# Minibinder mutations against a Pseudonocardiales serine hydrolase

The target was a serine hydrolase from a Pseudonocardiales bacterium.

Target sequence: MHAVLPNARDGFEVFDLQTGTVLTSRHADRQFAAMSVVKLLIALDALARNNWVTPDGDTLITPQDMVTVYRYLTDQVPGPDRDLLLGALADAPRIASDGFKQYFGIPDGLPHTTWAIKQGWGTSGSQAVMESTGLVGSDLRQLQPRGRSVSHVIHLTP

Starting minibinder: NIRRKVARILYKFLFGDDDDDDDETMEEIEDVLDNNPDLPESIQDFLRLYLKILKERKERRERRQ

Predicted structure:
């Protein structure tokens, strides 16, 4: 998670679910295009029955926003819906349907941990975007999950 | 079973990027909704939203062509 190209913009936040504290952060309030990470937001909004706005991949998010999303998933989403989402996120495929190798960030940096992730990648304007978000640690399937919420976004600048 | 089918549809939503399957996925969602009115309302709302998204994607593609 710390390997950053000299001309890249990045942001990250790591939050400890057990203690309720931010362990480390950098540019956690910096906005980045959500890309396919927006799909997690859409699923959560639908399951919460809020029916607010249907965001798209150009929607701007911050690393802090994504930590908040994962905290909501663990703390507020009712058990059956939470289990459904966590199960899907824990089964994120190594190779995406478009052929992209999506095990960067969390899976690459933490290969021997249990994780539940939603990755994003694409191009926003002229900049490539790579986003790694999720929960890492033990006990992700318990009623009171212990672990960390991680969000790391890299934009490659011209 | 129906729980596994819903999980597969959610998995497709989160991780599927290939719109070649959109028509098949729409049919699957419609079948689930039609045949399982006793599913939790949150699940039915998700399925309806996904169906709406797929219909809108199909309409956008057809307008461009």
């Amino acid at each position: 998670m710390h390997a950053v190209l000299p001309n890249a913009r990045d942001g990250f936040e790591v939050f400890d679910l057990q203690t309720g504290t931010v362990l480390t952060s950098r540019h956690a309030d910096r906005q980045f295009a959500a890309m396919s990470v927006v799909k997690l937001l859409i699923a959560l909004d639908a399951l919460a029955r809020n029916n607010w706005v249907t965001p798209d991949g150009d929607t701007l998010i911050t690393p802090q926003d994504m930590v908040t999303v994962y905290r909501y998933l663990t703390d507020q989403v009712p058990g059956p819906d939470r289990d459904l989402l966590l199960g899907a996120l824990a089964d994120a495929p190594r190779i995406a349907s478009d052929g992209f190798k999506q095990y960067f960030g969390i899976p690459d940096g933490l290969p021997h941990t249990t994780w539940a992730i939603k990755q994003g990648w694409g191009t926003s304007g002229s900049q490539a975007v790579m986003e790694s978000t999720g929960l890492v640690g033990s006990d992700l399937r318990q009623l009171q999950p212990r672990g960390r919420s991680v969000s790391h976004v890299i934009h490659l600048t011209p | 079973n129906i729980r596994r089918k819903v999980a597969r549809i959610l998995y497709k939503f989160l991780f599927g990027d290939d719109d070649d399957d959109d028509d098949e996925t729409m049919e699957e969602i419609e079948d689930v909704l039609d045949n399982n009115p006793d599913l939790p309302e949150s699940i039915q709302d998700f399925l309806r939203l996904y169906l709406k998204i797929l219909k809108e994607r199909k309409e956008r593609r057809e307008r461009r062509q």

All structures and outcomes described here were predicted by computer models, and none was checked by experiment.

1. Phe13Glu ranked lower than the starting design, which remained the working design. Phe13, in the binder's first helix, had rested against target Lys39, Ile42 and Ala43, and with glutamate the binder could not be placed reliably. A charged carboxylate was probably a poor substitute for a ring on this largely nonpolar patch, even with a lysine nearby.

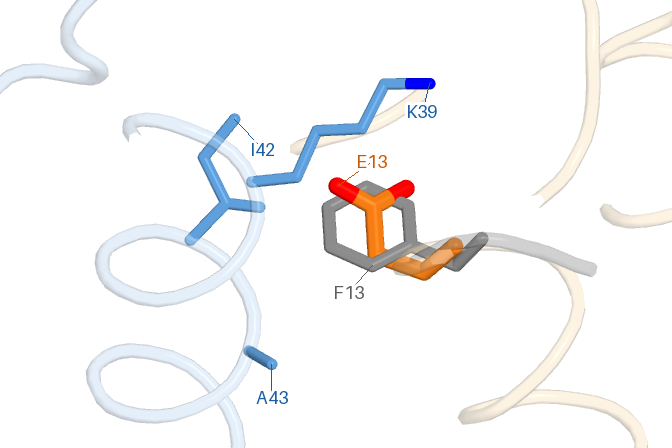
Phe13Glu, with the old side chain in gray, the new one in orange and target Lys39, Ile42 and Ala43 in blue. Here and below, any dashes link polar atoms that lie close in one sampled model; the discussion ignores those that don't recur across predictions.

2. Gly16His left the ranking about the same and was not kept. In the binder loop after helix 1, glycine and histidine alike only grazed target Lys39 and Ser97, so the added ring appeared to find room but little to do.

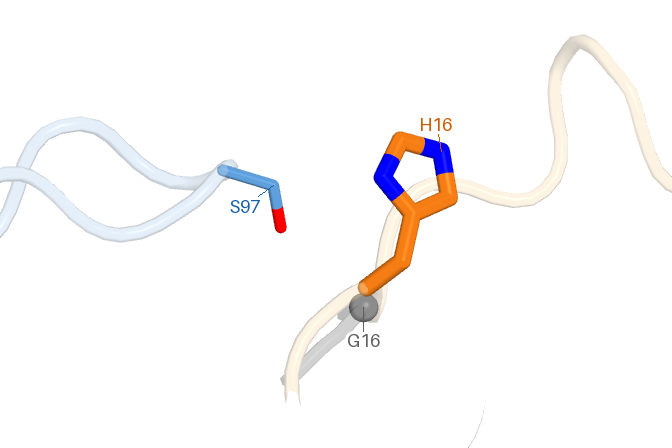
Gly16His beside target Ser97.

3. Leu14Gln+Asp18Leu+Leu49Tyr was predicted to diminish binding greatly and was dropped. Binder Leu14, in helix 1, had packed against target Lys39 and hydrogen-bonded through its backbone to Lys118. The backbone of loop residue Asp18 had bonded to target Ser97, while Leu49 in helix 3 had met target Ile42. The mutant gave no dependable complex, and the loss could not be assigned to any one mutation.

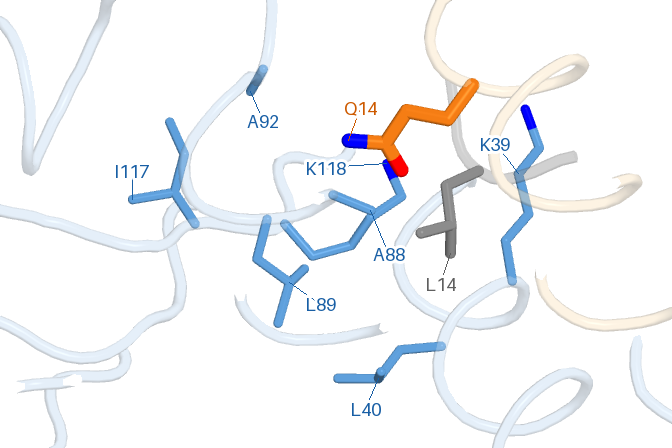
Leu14Gln among target Lys39, Leu40, Ala88, Leu89, Ala92, Ile117 and Lys118.

4. For Phe13Ile the predicted effect was negative, so phenylalanine stayed. The binder's position became uncertain although the side chain was still hydrophobic. The shorter, branched isoleucine may have been unable to cover target Lys39, Ile42 and Ala43 as the ring had.

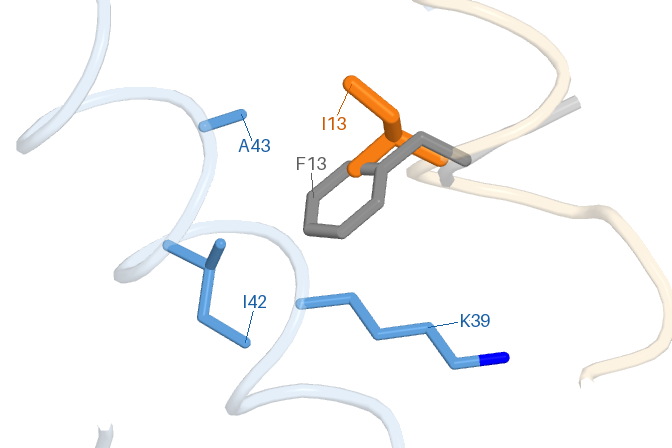
Phe13Ile with target Lys39, Ile42 and Ala43.

5. Phe13Met also ranked lower than the working design and was set aside. Methionine offered a long, flexible nonpolar chain, yet no clear binding arrangement emerged. This suggested that the target patch around Ile42 favored the breadth and rigidity of a ring over hydrophobicity alone.

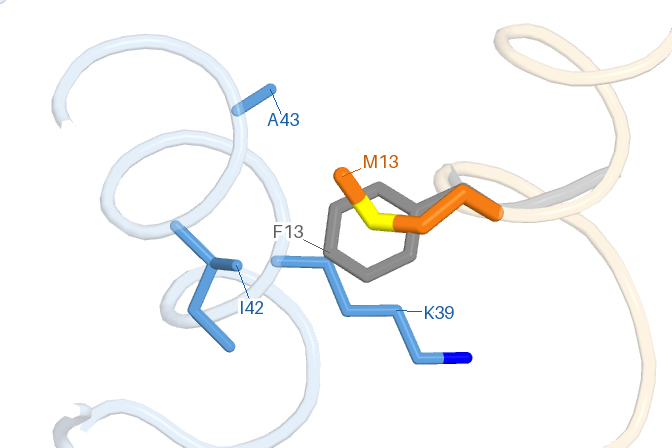
Phe13Met near target Lys39, Ile42 and Ala43.

6. Leu14Phe had an essentially neutral predicted effect and was not carried forward. The ring kept leucine's packing against target Lys39 and also lay against Leu40, Ala43, Leu85, Ala88, Leu89 and Lys118, but the backbone hydrogen bond to Lys118 disappeared. Binder Tyr11 lost its contact with target Ala88 and its hydrogen bond to Asp91, and binder Phe15 parted from target Leu89. The gains and losses may have cancelled.

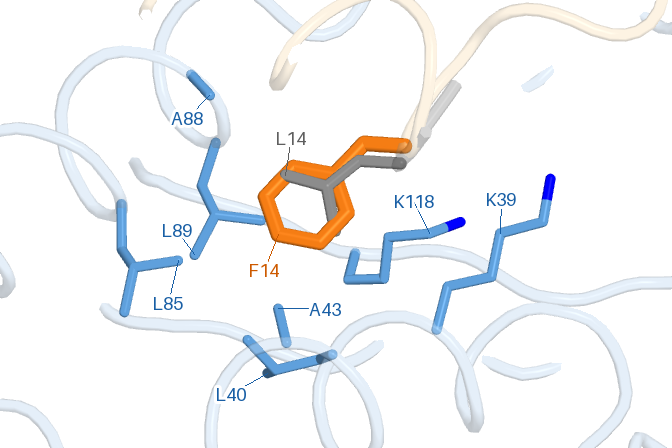
Leu14Phe among target Lys39, Leu40, Ala43, Leu85, Ala88, Leu89 and Lys118.

7. Tyr11Lys was predicted to boost binding, and this mutant became the working design. In helix 1, tyrosine had leaned on target Ala88 and Asp91 and hydrogen-bonded to the Asp91 backbone. Lysine preserved the packing and replaced that bond with a salt bridge to Asp91, while binder Val6 gained contact with target Leu84. Pairing a positive side chain with the target's carboxylate was the likely benefit.

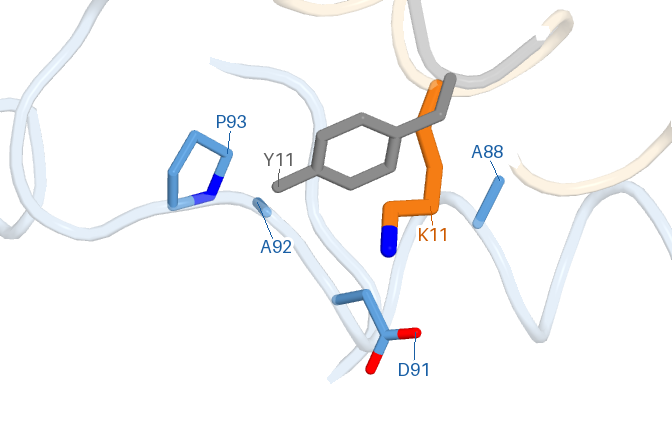
Tyr11Lys with target Ala88, Asp91, Ala92 and Pro93.

8. Phe13Leu+Leu14Ile+Asp45Tyr ranked far lower and was discarded. In the working design, binder Phe13 and Leu14 had both touched target Lys39, and Asp45 in helix 3 had formed a salt bridge with target Arg49. The mutant's placement was too uncertain to describe its contacts. Losing the Phe13 ring plausibly contributed, given the earlier single mutants, but its share was unknown.

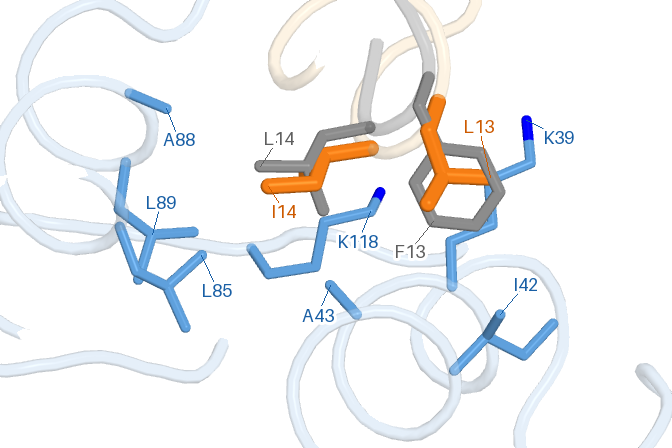
Phe13Leu+Leu14Ile among target Lys39, Ile42, Ala43, Leu85, Ala88, Leu89 and Lys118.

9. The predicted effect of Asp45Asn was strongly positive, and the mutation joined the working design. The neutral amide gave up the salt bridge with target Arg49 and lay against that residue instead, while binder Leu49 gained contact with target Ala46. These contacts did not fully explain so large a gain. One possibility was that an amide, which sheds water more readily than a carboxylate, let helix 3 settle more favorably.

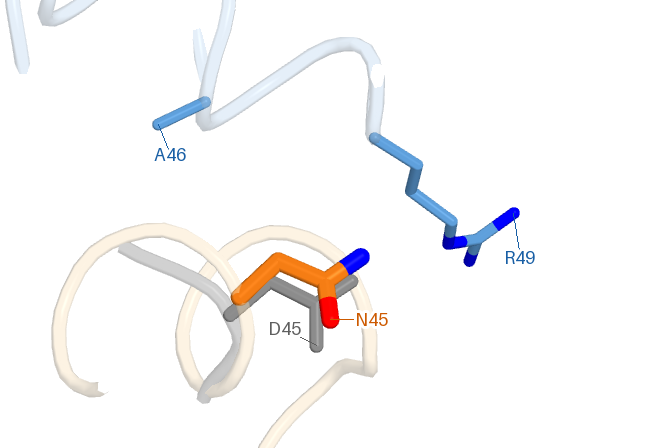
Asp45Asn beside target Ala46 and Arg49.

10. Phe13Val was predicted to diminish binding and was rejected. Valine touched target Ala43 and Trp52 but lost the packing against Lys39 and Ile42 and the backbone hydrogen bond to Lys39. Binder Leu14 shifted from target Lys39 to Leu40, Ala43 and Leu85. Binder Asp17 lost its backbone bond to target Ser97, and binder Ser42 its contact with target Leu47. The small side chain seemed to alter how the whole binder sat.

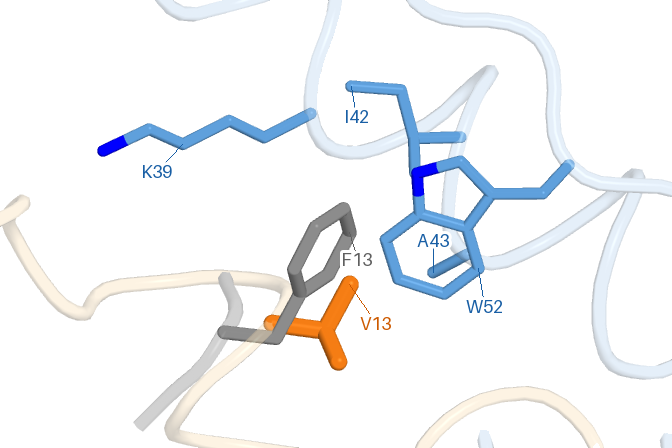
Phe13Val with target Lys39, Ile42, Ala43 and Trp52.

11. With Lys52Arg the ranking hardly moved, and lysine was retained. Neither side chain at this helix 3 position made lasting contact with the target, which probably left little to gain from exchanging one positive residue for another.

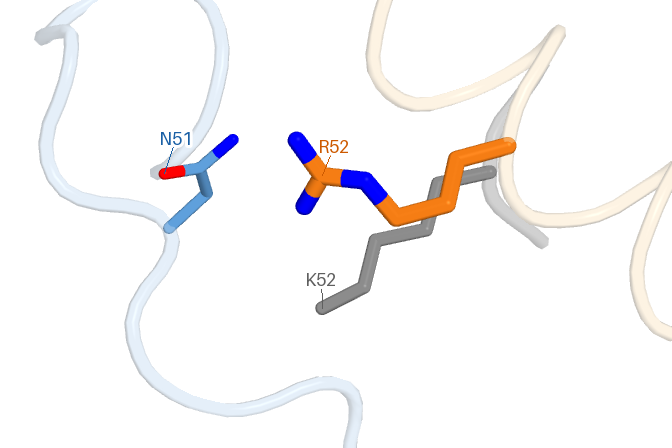
Lys52Arg near target Asn51.

12. Phe15His+Gly16His+Asp18Thr ranked higher, and all three mutations entered the working design. At the end of helix 1, His15 kept phenylalanine's contacts with target Ala92 and Pro93 but traded packing against Ala88, Leu89 and Lys118 for a hydrogen bond to the Ala88 backbone. Binder His16 retained a backbone bond to target Lys39 and now rested on Ser97. Where binder Asp18 had no longer made any stable contact, Thr18 bonded to target Ser97 through both backbone and side chain and packed against Ser97 and Asp98. Binder Leu14 exchanged target Lys39 for Leu89 and Lys118, and binder Lys11 left target Ala88. The added hydrogen bonds may have suited this polar edge of the site, although no single mutation could be credited.

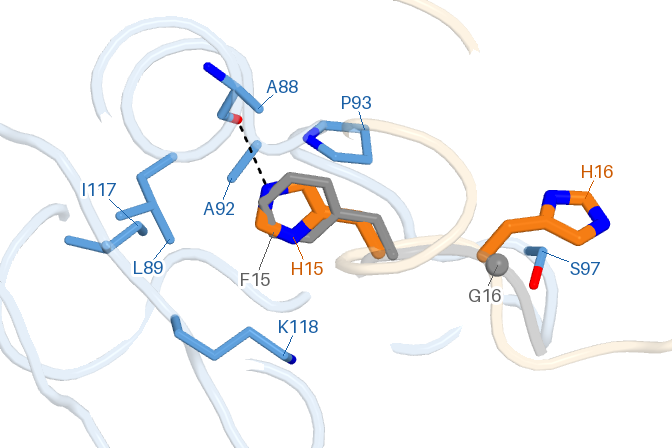
Phe15His+Gly16His among target Ala88, Leu89, Ala92, Pro93, Ser97, Ile117 and Lys118.

13. Ala7Gly+Thr18Asn+Phe46Tyr had a strongly negative predicted effect and was not adopted. Binder Asn18 replaced threonine's close fit against target Ser97 and Asp98 with just a hydrogen bond to the Ser97 backbone. Binder Asp17 gained contact with target Trp121 but came near the like charge of Asp98. In helix 3, Tyr46 kept target Ala46 and added Leu47, while Gly7 in helix 1, like alanine, merely brushed target Leu84. A looser loop, charge repulsion and glycine's tendency to destabilize helices were all possible causes.

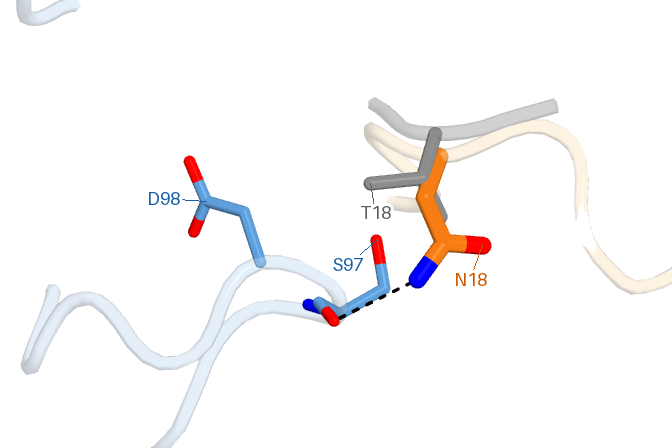
Thr18Asn beside target Ser97 and Asp98.

14. Asp17Pro ranked about level with the working design, which stayed unchanged. In the binder loop, proline packed against target Ala96 and Asp98 in place of aspartate's salt bridge to Lys39 and backbone bond to Ser97. Binder His16 lost its bond to target Lys39, whereas binder Asn45 gained hydrogen bonds to target Trp52 and the Ala46 backbone. The new contacts apparently made up for the old.

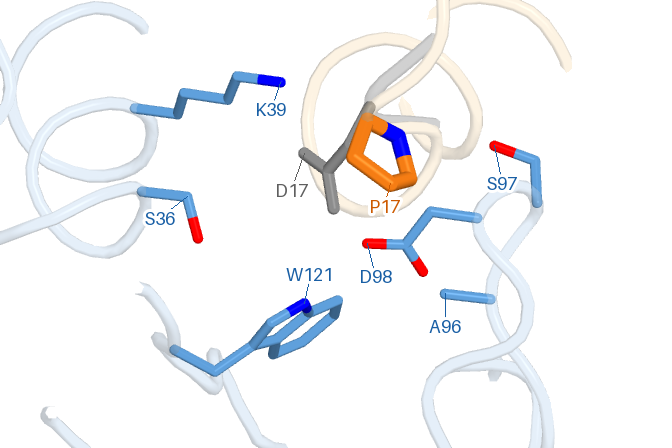
Asp17Pro with target Ser36, Lys39, Ala96, Ser97, Asp98 and Trp121.

15. His16Leu+Phe46Tyr+Leu49Glu was predicted to diminish binding sharply and was dropped. Binder His16 had engaged target Lys39 and Ser97, Phe46 had touched target Ala46, and Leu49 had covered target Ala46 and Thr54. No trustworthy complex was obtained for the mutant. Putting glutamate's charge against a mostly nonpolar surface could have been costly, but the mutations were not tried separately.

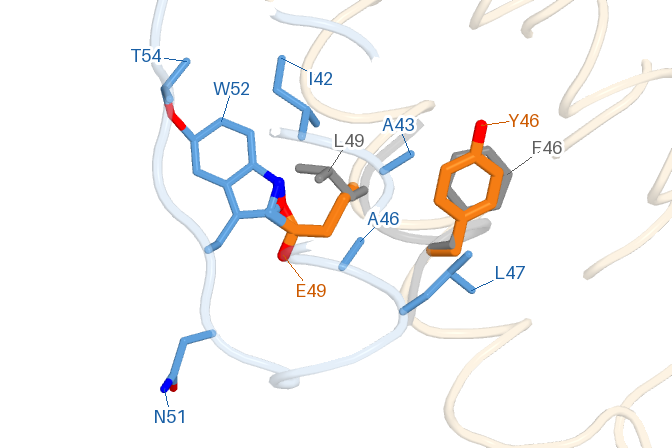
Phe46Tyr+Leu49Glu among target Ile42, Ala43, Ala46, Leu47, Asn51, Trp52 and Thr54.

16. Leu10Val made no appreciable difference to predicted binding, so leucine stayed. The shorter side chain in helix 1 still reached target Leu84 and Ala88 but lost Leu85. New contacts from binder Leu14 to target Leu40 and from binder Phe46 to target Leu47 may have compensated.

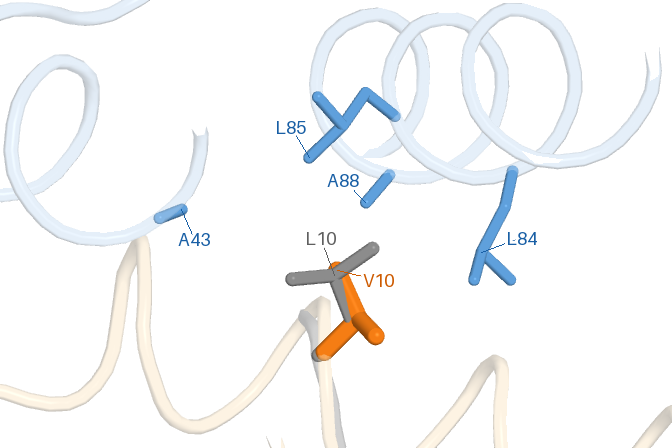
Leu10Val with target Ala43, Leu84, Leu85 and Ala88.

The best design overall was mutant 12, carrying Tyr11Lys+Phe15His+Gly16His+Asp18Thr+Asp45Asn. It ranked far higher than the start, and its interface was predicted with confidence.

Final sequence: NIRRKVARILKKFLHHDTDDDDDETMEEIEDVLDNNPDLPESIQNFLRLYLKILKERKERRERRQ

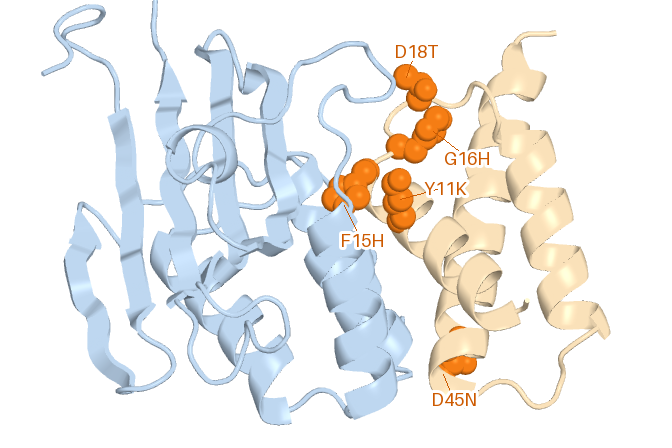
The whole final complex, with the target in pale blue, the binder in pale orange and side chains that differ from the start as orange spheres.

The predictions favored a nonpolar core on binder helix 1, with Phe13 against target Lys39, Ile42 and Ala43, and Leu10 and Leu14 along the target helix bearing Leu84 to Leu89. Position 10 tolerated valine, and position 14 phenylalanine. On helix 3, the favored design held Phe46 and Leu49 against target Ala46 and used Ser42 to hydrogen-bond with target Asp81.

Around that core, the models preferred a positive lysine at binder position 11 facing target Asp91, and a neutral asparagine at 45 beside target Arg49. The polar His15, His16 and Thr18 were favored as a set, reaching from target Ala88 to Asp98, while binder position 17 accepted aspartate or proline. The clearest thing to avoid was replacing the Phe13 ring with an acidic or aliphatic side chain. Mutants that altered Phe46 or Leu49, or put leucine or asparagine at 18, were also disfavored, although those warnings came only from combined mutations.